The target is a PEGA domain-containing protein from Xanthocytophaga.

Target sequence: MATPITISAFSDSGWVKVYINGDKVLHGSGTATIELDNGIHFLTYFVQGLPGDNYSVAIVDPPAELWAVKGNLKLNHTTGQHGITI

Starting antibody Fv, with its heavy chain (HC) and light chain (LC) each numbered sequentially: VH: QVQLVQSGAEVKKPGSSVKVSCKVSGGKLRHDDLNWVRQAPGQGLEWMGRILPVFDFKNYAQKFQGRVTITADESTSTAYMELSSLRSEDTAVYYCARWEKYPLTHIWGQGTMVTVSS VL: DIQMTQSPSSLSASVGDRVTITCQASQDIEDDVNWYQHKPGKAPNLLISDADKLQTGVPSRFSGSGSGTHFTFTISSLQPEDIATYYCQHGGQPPSITFGQGTKLEIK

In silico complex, binder last:
């Protein structure tokens, strides 16, 4: 059985990539809905741009998986991870 | 199916404000990433800003920073875009839009004509 | 900011003609270009995403290609219903969501 997960990403530069378990699920700002089987999954994100650029990456649905990061670039890039348990 | 229904046309005087609504049906506003785009007569399309209501994340194009406010009312499933200090060059059709990349779905409202004249 | 520059700004062609519109990005944006059709009184209609992915329900006479900074949109055989303004758009995001200035297509 699979659980639909909705992911949102944004950056001022328009350069943001989001991966689940090494597979790219979102390129650029926008939203994506994917299905995850029971178990542990990794969300990884990459952002490029200029210092000061705003960015965010979020899981917006289902309610049990809500998570977000929001910030601005200190350098010309940033990356991060988030674990998802279904 | 998600649909975006906008408020009706408006005629405004220079220096005033306009608030355009965008009602979301067939989905929940809380987790919609909603964008606002306009097109002035004879001009191209111009992105104004966006909101992600579930986290209240907002971003505005630098050109509109300080004049645009985007909000959401989850109880009515309605988002709003307010543009203040109107000028004649703000005469345009204003659209709300949801852009989902995967599955690929781009949904636009029907547009709202705002005319700024003395 | 990423600038998207379309060429030409207007185009007149006959039914059955092959029509080509180009779009130049001010920096490398990989394949992150969308092509829209916009008819007066209607919302913009997405035809092609990610440079070359034809949207469901869009006739196969529409196509796109390119990567990096140079992108091409083609109508292989122009039909009367294709009268519209066409836009390229960097699909990444604001402020980098930049629409080209548009190409107005008319039938001779």
């Amino acid at each position: 059985m699979a659980t639909p997960i909705t992911i949102s990403a944004f950056s001022d530069s328009g350069w943001v990539k989001v991966y689940i378990n090494g597979d790219k699920v979102l390129h650029g700002s926008g939203t994506a809905t994917i299905e995850l089987d029971n178990g542990i999954h990794f969300l990884t994100y990459f952002v490029q741009g200029l210092p000061g650029d705003n960015y965010s990456v979020a899981i917006v649905d289902p309610p049990a998986e809500l998570w977000a990061v929001k910030g601005n670039l200190k350098l010309n890039h940033t990356t991060g991870q988030h674990g998802i348990t279904i | 199916q998600v649909q975006l229904v906008q408020s009706g046309a408006e005629v405004k005087k220079p220096g005033s404000s306009v608030k355009v609504s965008c009602k979301v049906s067939g989905g929940k506003l809380r987790h919609d990433d909603l964008n606002w785009v306009r097109q002035a007569p004879g001009q191209g399309l111009e992105w104004m800003g966006r909101i992600l209501p579930v986290f209240d994340f907002k971003n505005y194009a630098q050109k509109f920073q300080g004049r645009v406010t985007i909000t959401a009312d989850e109880s009515t499933s309605t988002a709003y875009m307010e543009l203040s200090s109107l000028r004649s060059e703000d005469t345009a059709v204003y659209y709300c839009a949801r852009w989902e990349k995967y599955p690929l779905t781009h949904i636009w409202g029907q547009g709202t004509m705002v005319t700024v004249s003395s | 900011d990423i600038q998207m520059t379309q060429s030409p700004s207007s185009l007149s062609a006959s039914v059955g003609d092959r029509v080509t519109i180009t779009c130049q990005a001010s920096q490398d944006i990989e394949d992150d270009v969308n092509w829209y059709q916009h008819k007066p009184g209607k919302a913009p209609n997405l035809l092609i995403s990610d440079a070359d992915k034809l949207q469901t329900g869009v006739p196969s006479r529409f196509s796109g290609s390119g990567s990096g900074t140079h992108f091409t949109f083609t109508i292989s055989s122009l039909q009367p219903e294709d009268i519209a303004t066409y836009y390229c758009q960097h699909g990444g995001q604001p402020p980098s969501i930049t629409f080209g200035q548009g190409t107005k297509l008319e039938i001779k």

All structures and binding outcomes described here are computed predictions, and none has been measured.

## Trial 1: HC His31 and LC Ser96

Do HC His31 to Asp and LC Ser96 to Thr, made together, favour binding or disfavour it? His31, in CDR-H1, rests against target Val60 and Asp61. Ser96, in CDR-L3, touches target Ser13 and hydrogen-bonds to the backbone of Ser13 and Gly14.

The pair is predicted to disfavour it, so the starting design remains the template, the best design so far on which each trial builds. Asp31 puts a negative charge near target Asp61, Thr96 makes no lasting contact, and the binder shifts. Charge repulsion and the lost hydrogen bonds are both plausible costs, but this trial cannot separate them.

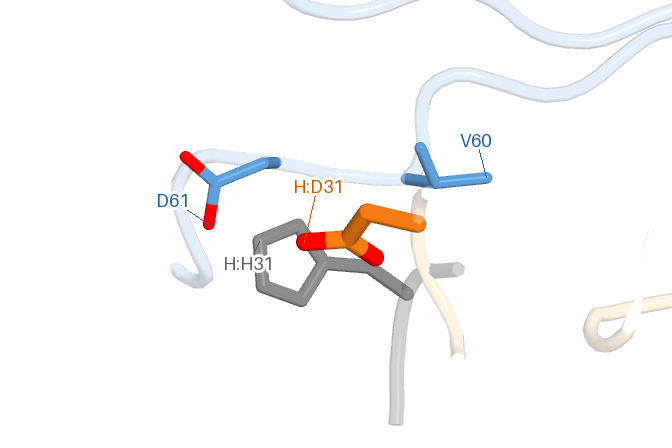
HC His31 to Asp beside target Val60 and Asp61, with the old side chain in gray, the new one in orange and the target's residues in blue. The close-ups each come from a single predicted structure, whose polar contacts are dashed; the text goes by what most predictions agree on, which may be fewer bonds.

## Trial 2: HC Lys101

Would HC Lys101 to Gln strengthen the binder's grip? This CDR-H3 lysine lies against target Leu26, hydrogen-bonds to the backbone of His27 and pairs backbone to backbone with Thr31.

Yes, the modelled grip strengthens, and this variant becomes the template. Gln101 keeps those contacts and adds hydrogen bonds to the backbone of target Gly28 and Ser29. An amide can both donate and accept hydrogen bonds, which probably suits this loop better than lysine's charged tip. The binder also shifts: HC Arg50 moves from target Phe10 to Ser29, and HC Leu52 leaves target Ser8 and Val60.

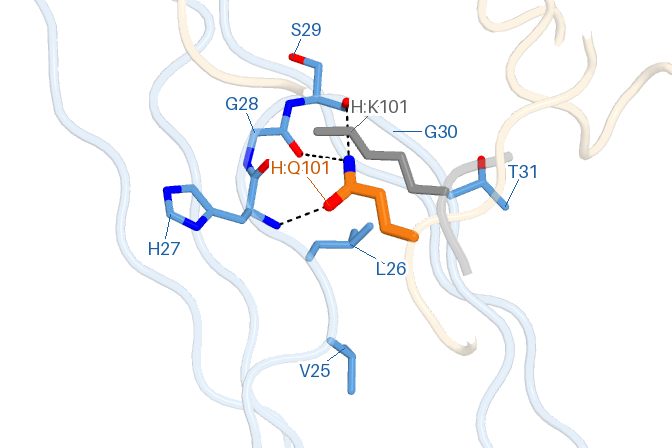
HC Lys101 to Gln with the target stretch from Val25 to Thr31.

## Trial 3: LC Pro94

Should we expect LC Pro94 to Ser to boost binding? In the template, this CDR-L3 proline sits against target Ser13, Gly14 and Trp15.

Yes, a boost is predicted, and Ser94 joins the template. The serine only grazes target Ser13 and Gly14, while neighbouring LC Pro95 gains contact with Ser13 and HC Phe57 loses target Ser11. These contacts do not clearly explain the gain, though removing a rigid proline may let the loop settle more comfortably.

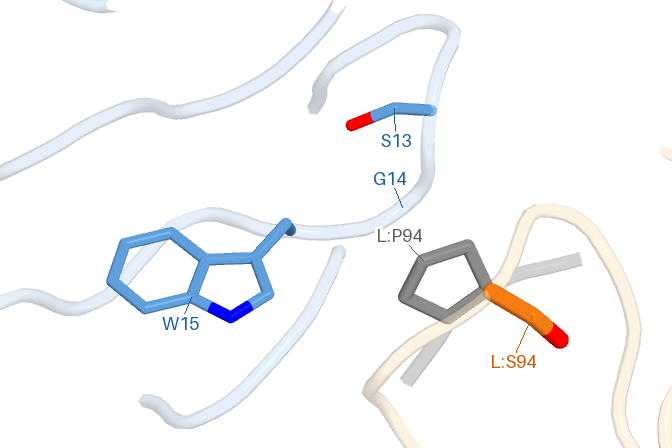
LC Pro94 to Ser near target Ser13, Gly14 and Trp15.

## Trial 4: LC Gly92

Does LC Gly92 to His favour binding or disfavour it? This CDR-L3 glycine makes only glancing contact with target Gly14, Trp15, His27 and Gly28.

Neither, the prediction suggests, and the template keeps Gly92. The new histidine leans on target His27 and hydrogen-bonds to its backbone. Those contacts may only just repay the cost of drawing a polar side chain out of water.

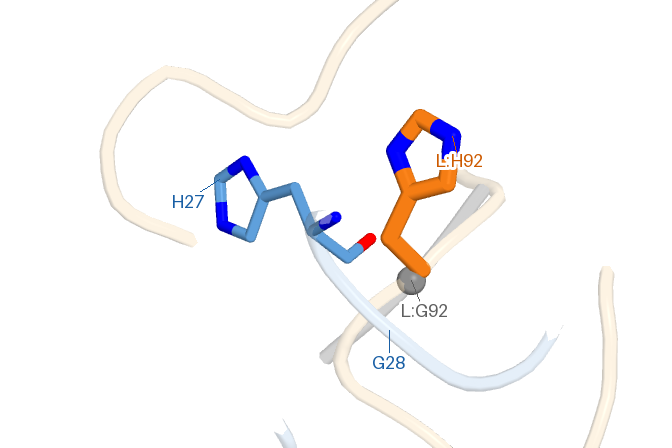
LC Gly92 to His beside target His27 and Gly28.

## Trial 5: HC Leu52

Would HC Leu52 to Val tighten the binder's hold? The leucine, in CDR-H2, rests on target Gly30.

No, the predicted hold weakens greatly, and Leu52 stays. The variant cannot be placed reliably on the target, so there are no new contacts to interpret. Glycine has no side chain, and a partner must reach right to its backbone. Valine, shorter and branched closer to its own main chain, may be unable to do so.

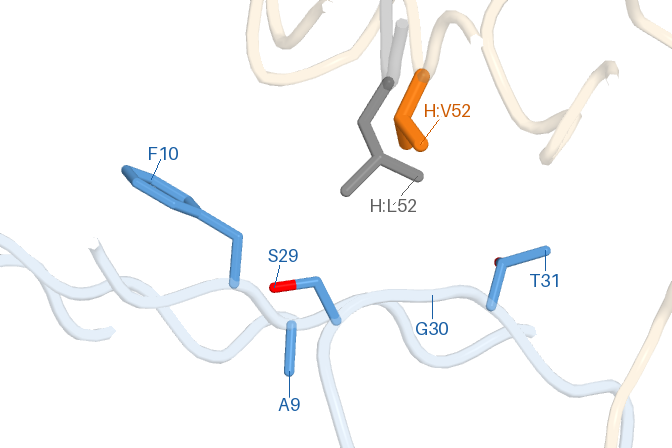
HC Leu52 to Val with target Ala9, Phe10, Ser29, Gly30 and Thr31.

## Trial 6: LC Asp50

Should we expect LC Asp50 to Ser to improve binding? This CDR-L2 aspartate only brushes target His27.

No, expect little change in computed binding, and the template is retained. Ser50 has no consistent contact with the target. The aspartate's charge and its faint contact appear to contribute little at this edge of the interface.

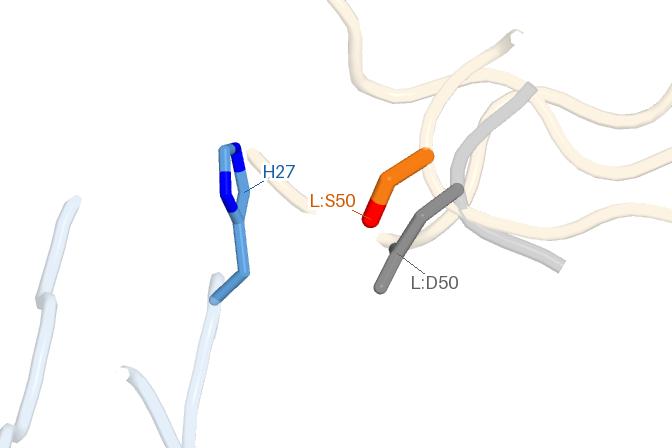
LC Asp50 to Ser near target His27.

## Trial 7: HC His31

Does HC His31 to Asn help binding or hinder it? In the current template, His31 touches target Val60 and Asp61 and hydrogen-bonds to the Val60 backbone, while its own backbone bonds to target Thr31.

Neither, it seems: predicted binding is about the same, and His31 stays. Asn31 keeps only the contact with Val60, so the histidine's other interactions look dispensable. Tolerance of a neutral amide fits the idea that aspartate's charge is a liability in trial 1, although that trial has a different template and a second substitution.

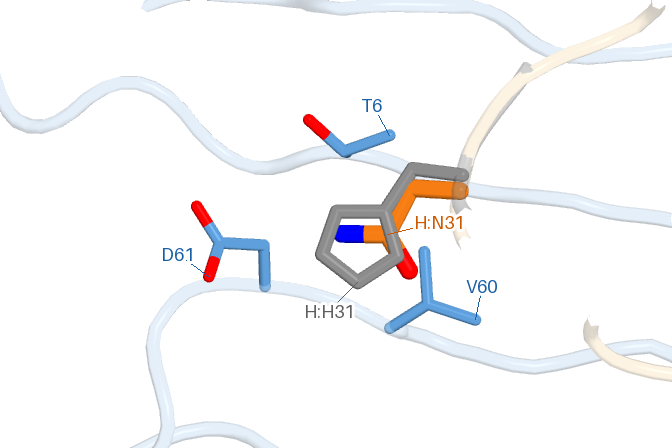
HC His31 to Asn with target Thr6, Val60 and Asp61.

## Trial 8: HC Glu100

Would HC Glu100 to Asn strengthen the grip? This CDR-H3 glutamate lies along target Thr31 and Ala32 and hydrogen-bonds to both the backbone and side chain of Thr33.

No, modelled binding stays roughly where it was, and Glu100 is kept. The shorter asparagine contacts only target Ala32. The lost hydrogen bonds may be worth little overall, because water can satisfy the same polar groups.

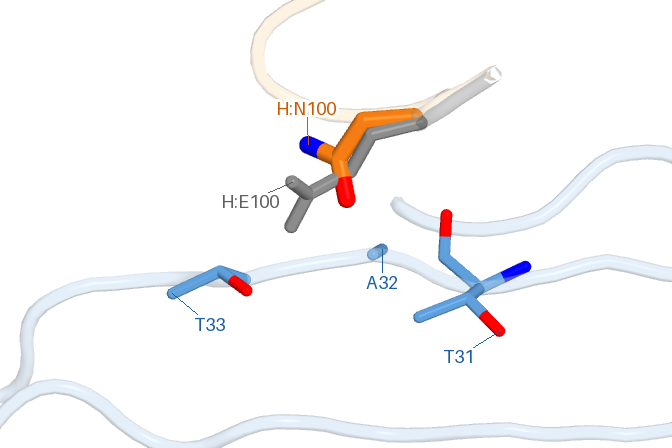
HC Glu100 to Asn along target Thr31, Ala32 and Thr33.

## Trial 9: HC Asp33

Should we expect a boost from HC Asp33 to His? This CDR-H1 aspartate sits against target Gly30.

No, a steep decline is predicted, and the template keeps Asp33. His33 hydrogen-bonds to target Ser8 and the backbone of Ala9 and Gly30, and it touches Phe10, Ser29 and Gly30. However, HC Arg50 loses its bond to the target Ser29 backbone, and HC His31 trades its backbone bond with target Thr31 for one with Ser8. The larger ring may disturb the fit around Gly30, or the negative charge may be missed. A residue can gain contacts while the design as a whole loses ground.

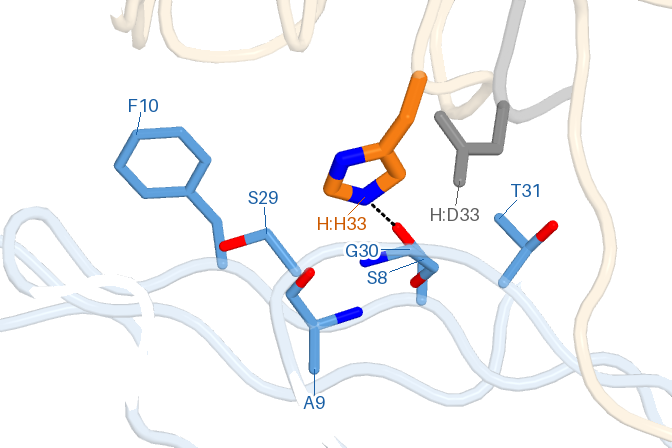
HC Asp33 to His among target Ser8 to Phe10 and Ser29 to Thr31.

## Trial 10: HC Asp32

Does HC Asp32 to Ile favour binding or disfavour it? This CDR-H1 residue makes only slight contact with target Thr31.

Neither, according to the prediction, so Asp32 remains. Isoleucine likewise just skims target Thr31, which gains a hydrogen bond from HC Glu100 and loses the one from the HC His31 backbone. The position probably engages the target too little for a hydrophobic side chain to pay off.

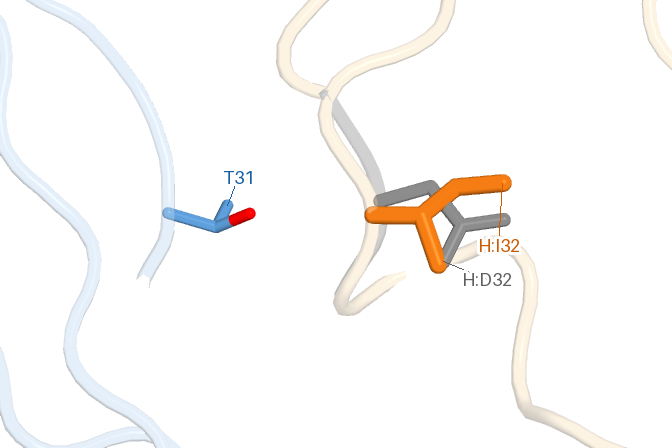
HC Asp32 to Ile beside target Thr31.

## Trial 11: HC Leu52

Would HC Leu52 to Thr give the binder a firmer grip? The template's leucine lies against target Gly30.

No, the computed grip is far weaker, and leucine is retained. The binder shifts, leaving Thr52 in faint contact with target Ser8 and Val60. LC Gly92 gains a backbone bond with target Ser29, but hydrogen bonds are lost between HC His31 and target Thr31, HC Gln101 and target Gly28, and LC Gln93 and target Trp15. Threonine is shaped much like valine, so the shared problem is probably reach and shape more than polarity.

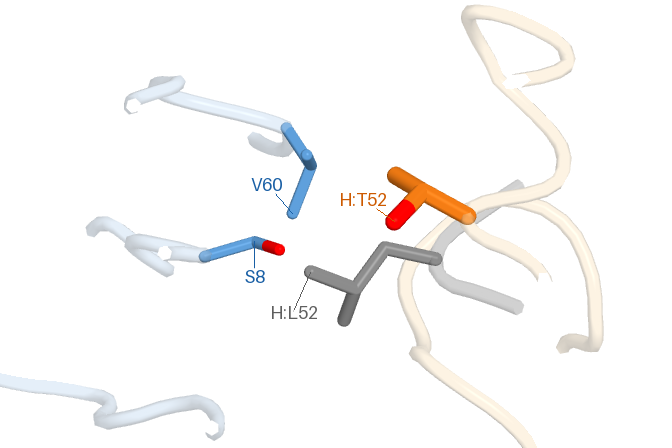
HC Leu52 to Thr near target Ser8 and Val60, with the old binder laid onto the new pose.

## Trial 12: HC Leu52

Should we expect HC Leu52 to Gly to boost binding? This removes the side chain that meets target Gly30.

No, expect a large drop in predicted binding, so Leu52 stays. Gly52 makes no sustained contact, and HC His31 loses its backbone bond to target Thr31 and its packing against Val60 and Asp61. Leucine seems to act as a prop that also holds neighbouring contacts in place.

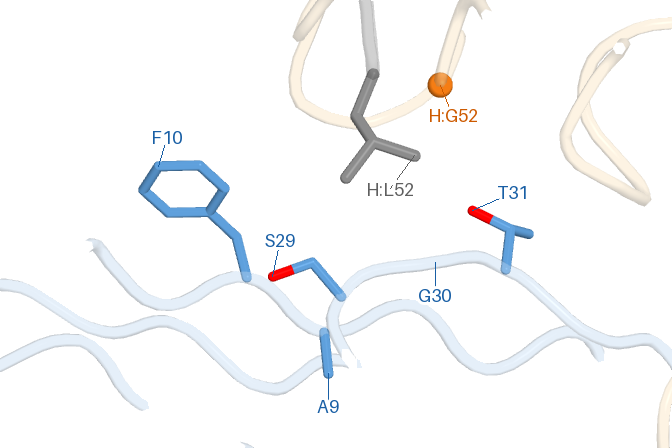
HC Leu52 to Gly with target Ala9, Phe10, Ser29, Gly30 and Thr31.

## Trial 13: HC Leu52 and HC Gln101

Do HC Leu52 to Tyr and HC Gln101 to Leu together favour binding or disfavour it? Leu52 contacts target Gly30. Gln101 lies against target Leu26, hydrogen-bonds to the backbone of His27, Gly28 and Ser29, and pairs its own backbone with Thr31.

They are predicted to disfavour it strongly, and neither is carried forward. No dependable binding arrangement emerges. Tyrosine may be too bulky at position 52, and a leucine side chain at 101 cannot make glutamine's hydrogen bonds. Either or both could be responsible.

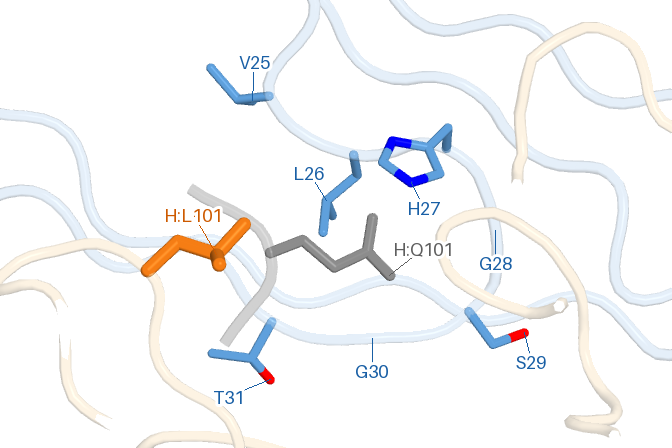
HC Gln101 to Leu beside target Val25 to Thr31, with the variant laid onto the earlier design's pose.

## Trial 14: LC Gly92

Would LC Gly92 to Ala strengthen the hold on the target? The glycine lightly brushes target Gly14, Trp15, His27 and Gly28.

No, predicted binding stays about level, and the template is unchanged. Alanine makes similarly faint contact with target Gly14, His27, Gly28 and Ser29. Since histidine is also tolerated, this position appears to have room to spare and little to gain from filling it.

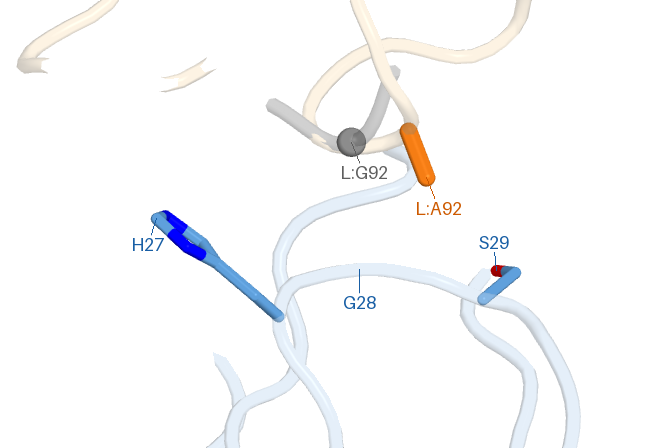
LC Gly92 to Ala near target His27, Gly28 and Ser29.

## Trial 15: HC Phe57 and LC Gly91

Should we expect HC Phe57 to Trp, together with LC Gly91 to Tyr, to boost binding? Phe57, in CDR-H2, rests on target Phe10, while Gly91, in CDR-L3, has no regular contact with the target.

Yes, the prediction shows a boost, and both substitutions enter the template. Trp57 keeps the contact with Phe10, extends to target Ser29 and hydrogen-bonds to Asp12. Tyr91 settles against target His27. Meanwhile HC Arg50 stops pressing against target Ser29, and LC Gln93 loses its bond to target Trp15. The larger aromatic side chains plausibly cover surface that was unused, but neither can be credited alone.

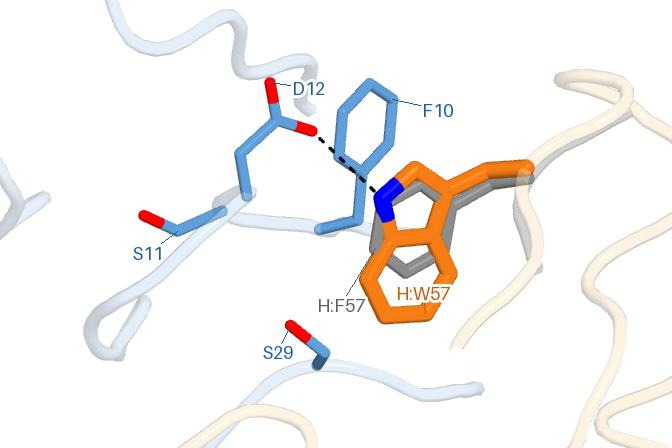
HC Phe57 to Trp with target Phe10, Ser11, Asp12 and Ser29.

## What the predictions favour

The best design carries HC Lys101 to Gln, HC Phe57 to Trp, LC Gly91 to Tyr and LC Pro94 to Ser. It is predicted to bind far better than the starting design, with a confidently modelled interface.

Final sequence: VH: QVQLVQSGAEVKKPGSSVKVSCKVSGGKLRHDDLNWVRQAPGQGLEWMGRILPVFDWKNYAQKFQGRVTITADESTSTAYMELSSLRSEDTAVYYCARWEQYPLTHIWGQGTMVTVSS VL: DIQMTQSPSSLSASVGDRVTITCQASQDIEDDVNWYQHKPGKAPNLLISDADKLQTGVPSRFSGSGSGTHFTFTISSLQPEDIATYYCQHYGQSPSITFGQGTKLEIK

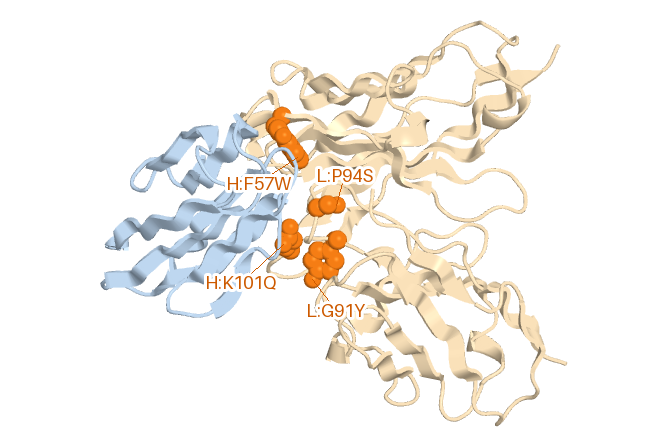
The whole final complex, with the target in pale blue, the binder in pale orange and the side chains that differ from the start as orange spheres.

The interface centres on the target stretch from Val25 to Ile34, much of it recognised through its backbone. The predictions favour a neutral amide at HC 101, where glutamine bonds to the loop from His27 to Ser29. Over target Gly30 they favour leucine at HC 52 and the compact aspartate at HC 33. HC Tyr102 pairs backbones with target Thr33, and HC Phe55 covers the strands around target Phe10 and Ala58, though neither is varied here.

On the flanks, the predictions favour large aromatic side chains, tested only as a pair: HC Trp57 by target Phe10 and Asp12, and LC Tyr91 by target His27. They also prefer serine to proline at LC 94. The single substitutions tried at HC 31, 32 and 100 and at LC 50 and 92 make little difference.

The changes to avoid are a smaller residue at HC 52 and histidine at HC 33. With less certainty, because each comes from a paired trial, the predictions also argue against tyrosine at HC 52, leucine at HC 101, threonine at LC 96 and a negative charge at HC 31 beside target Asp61.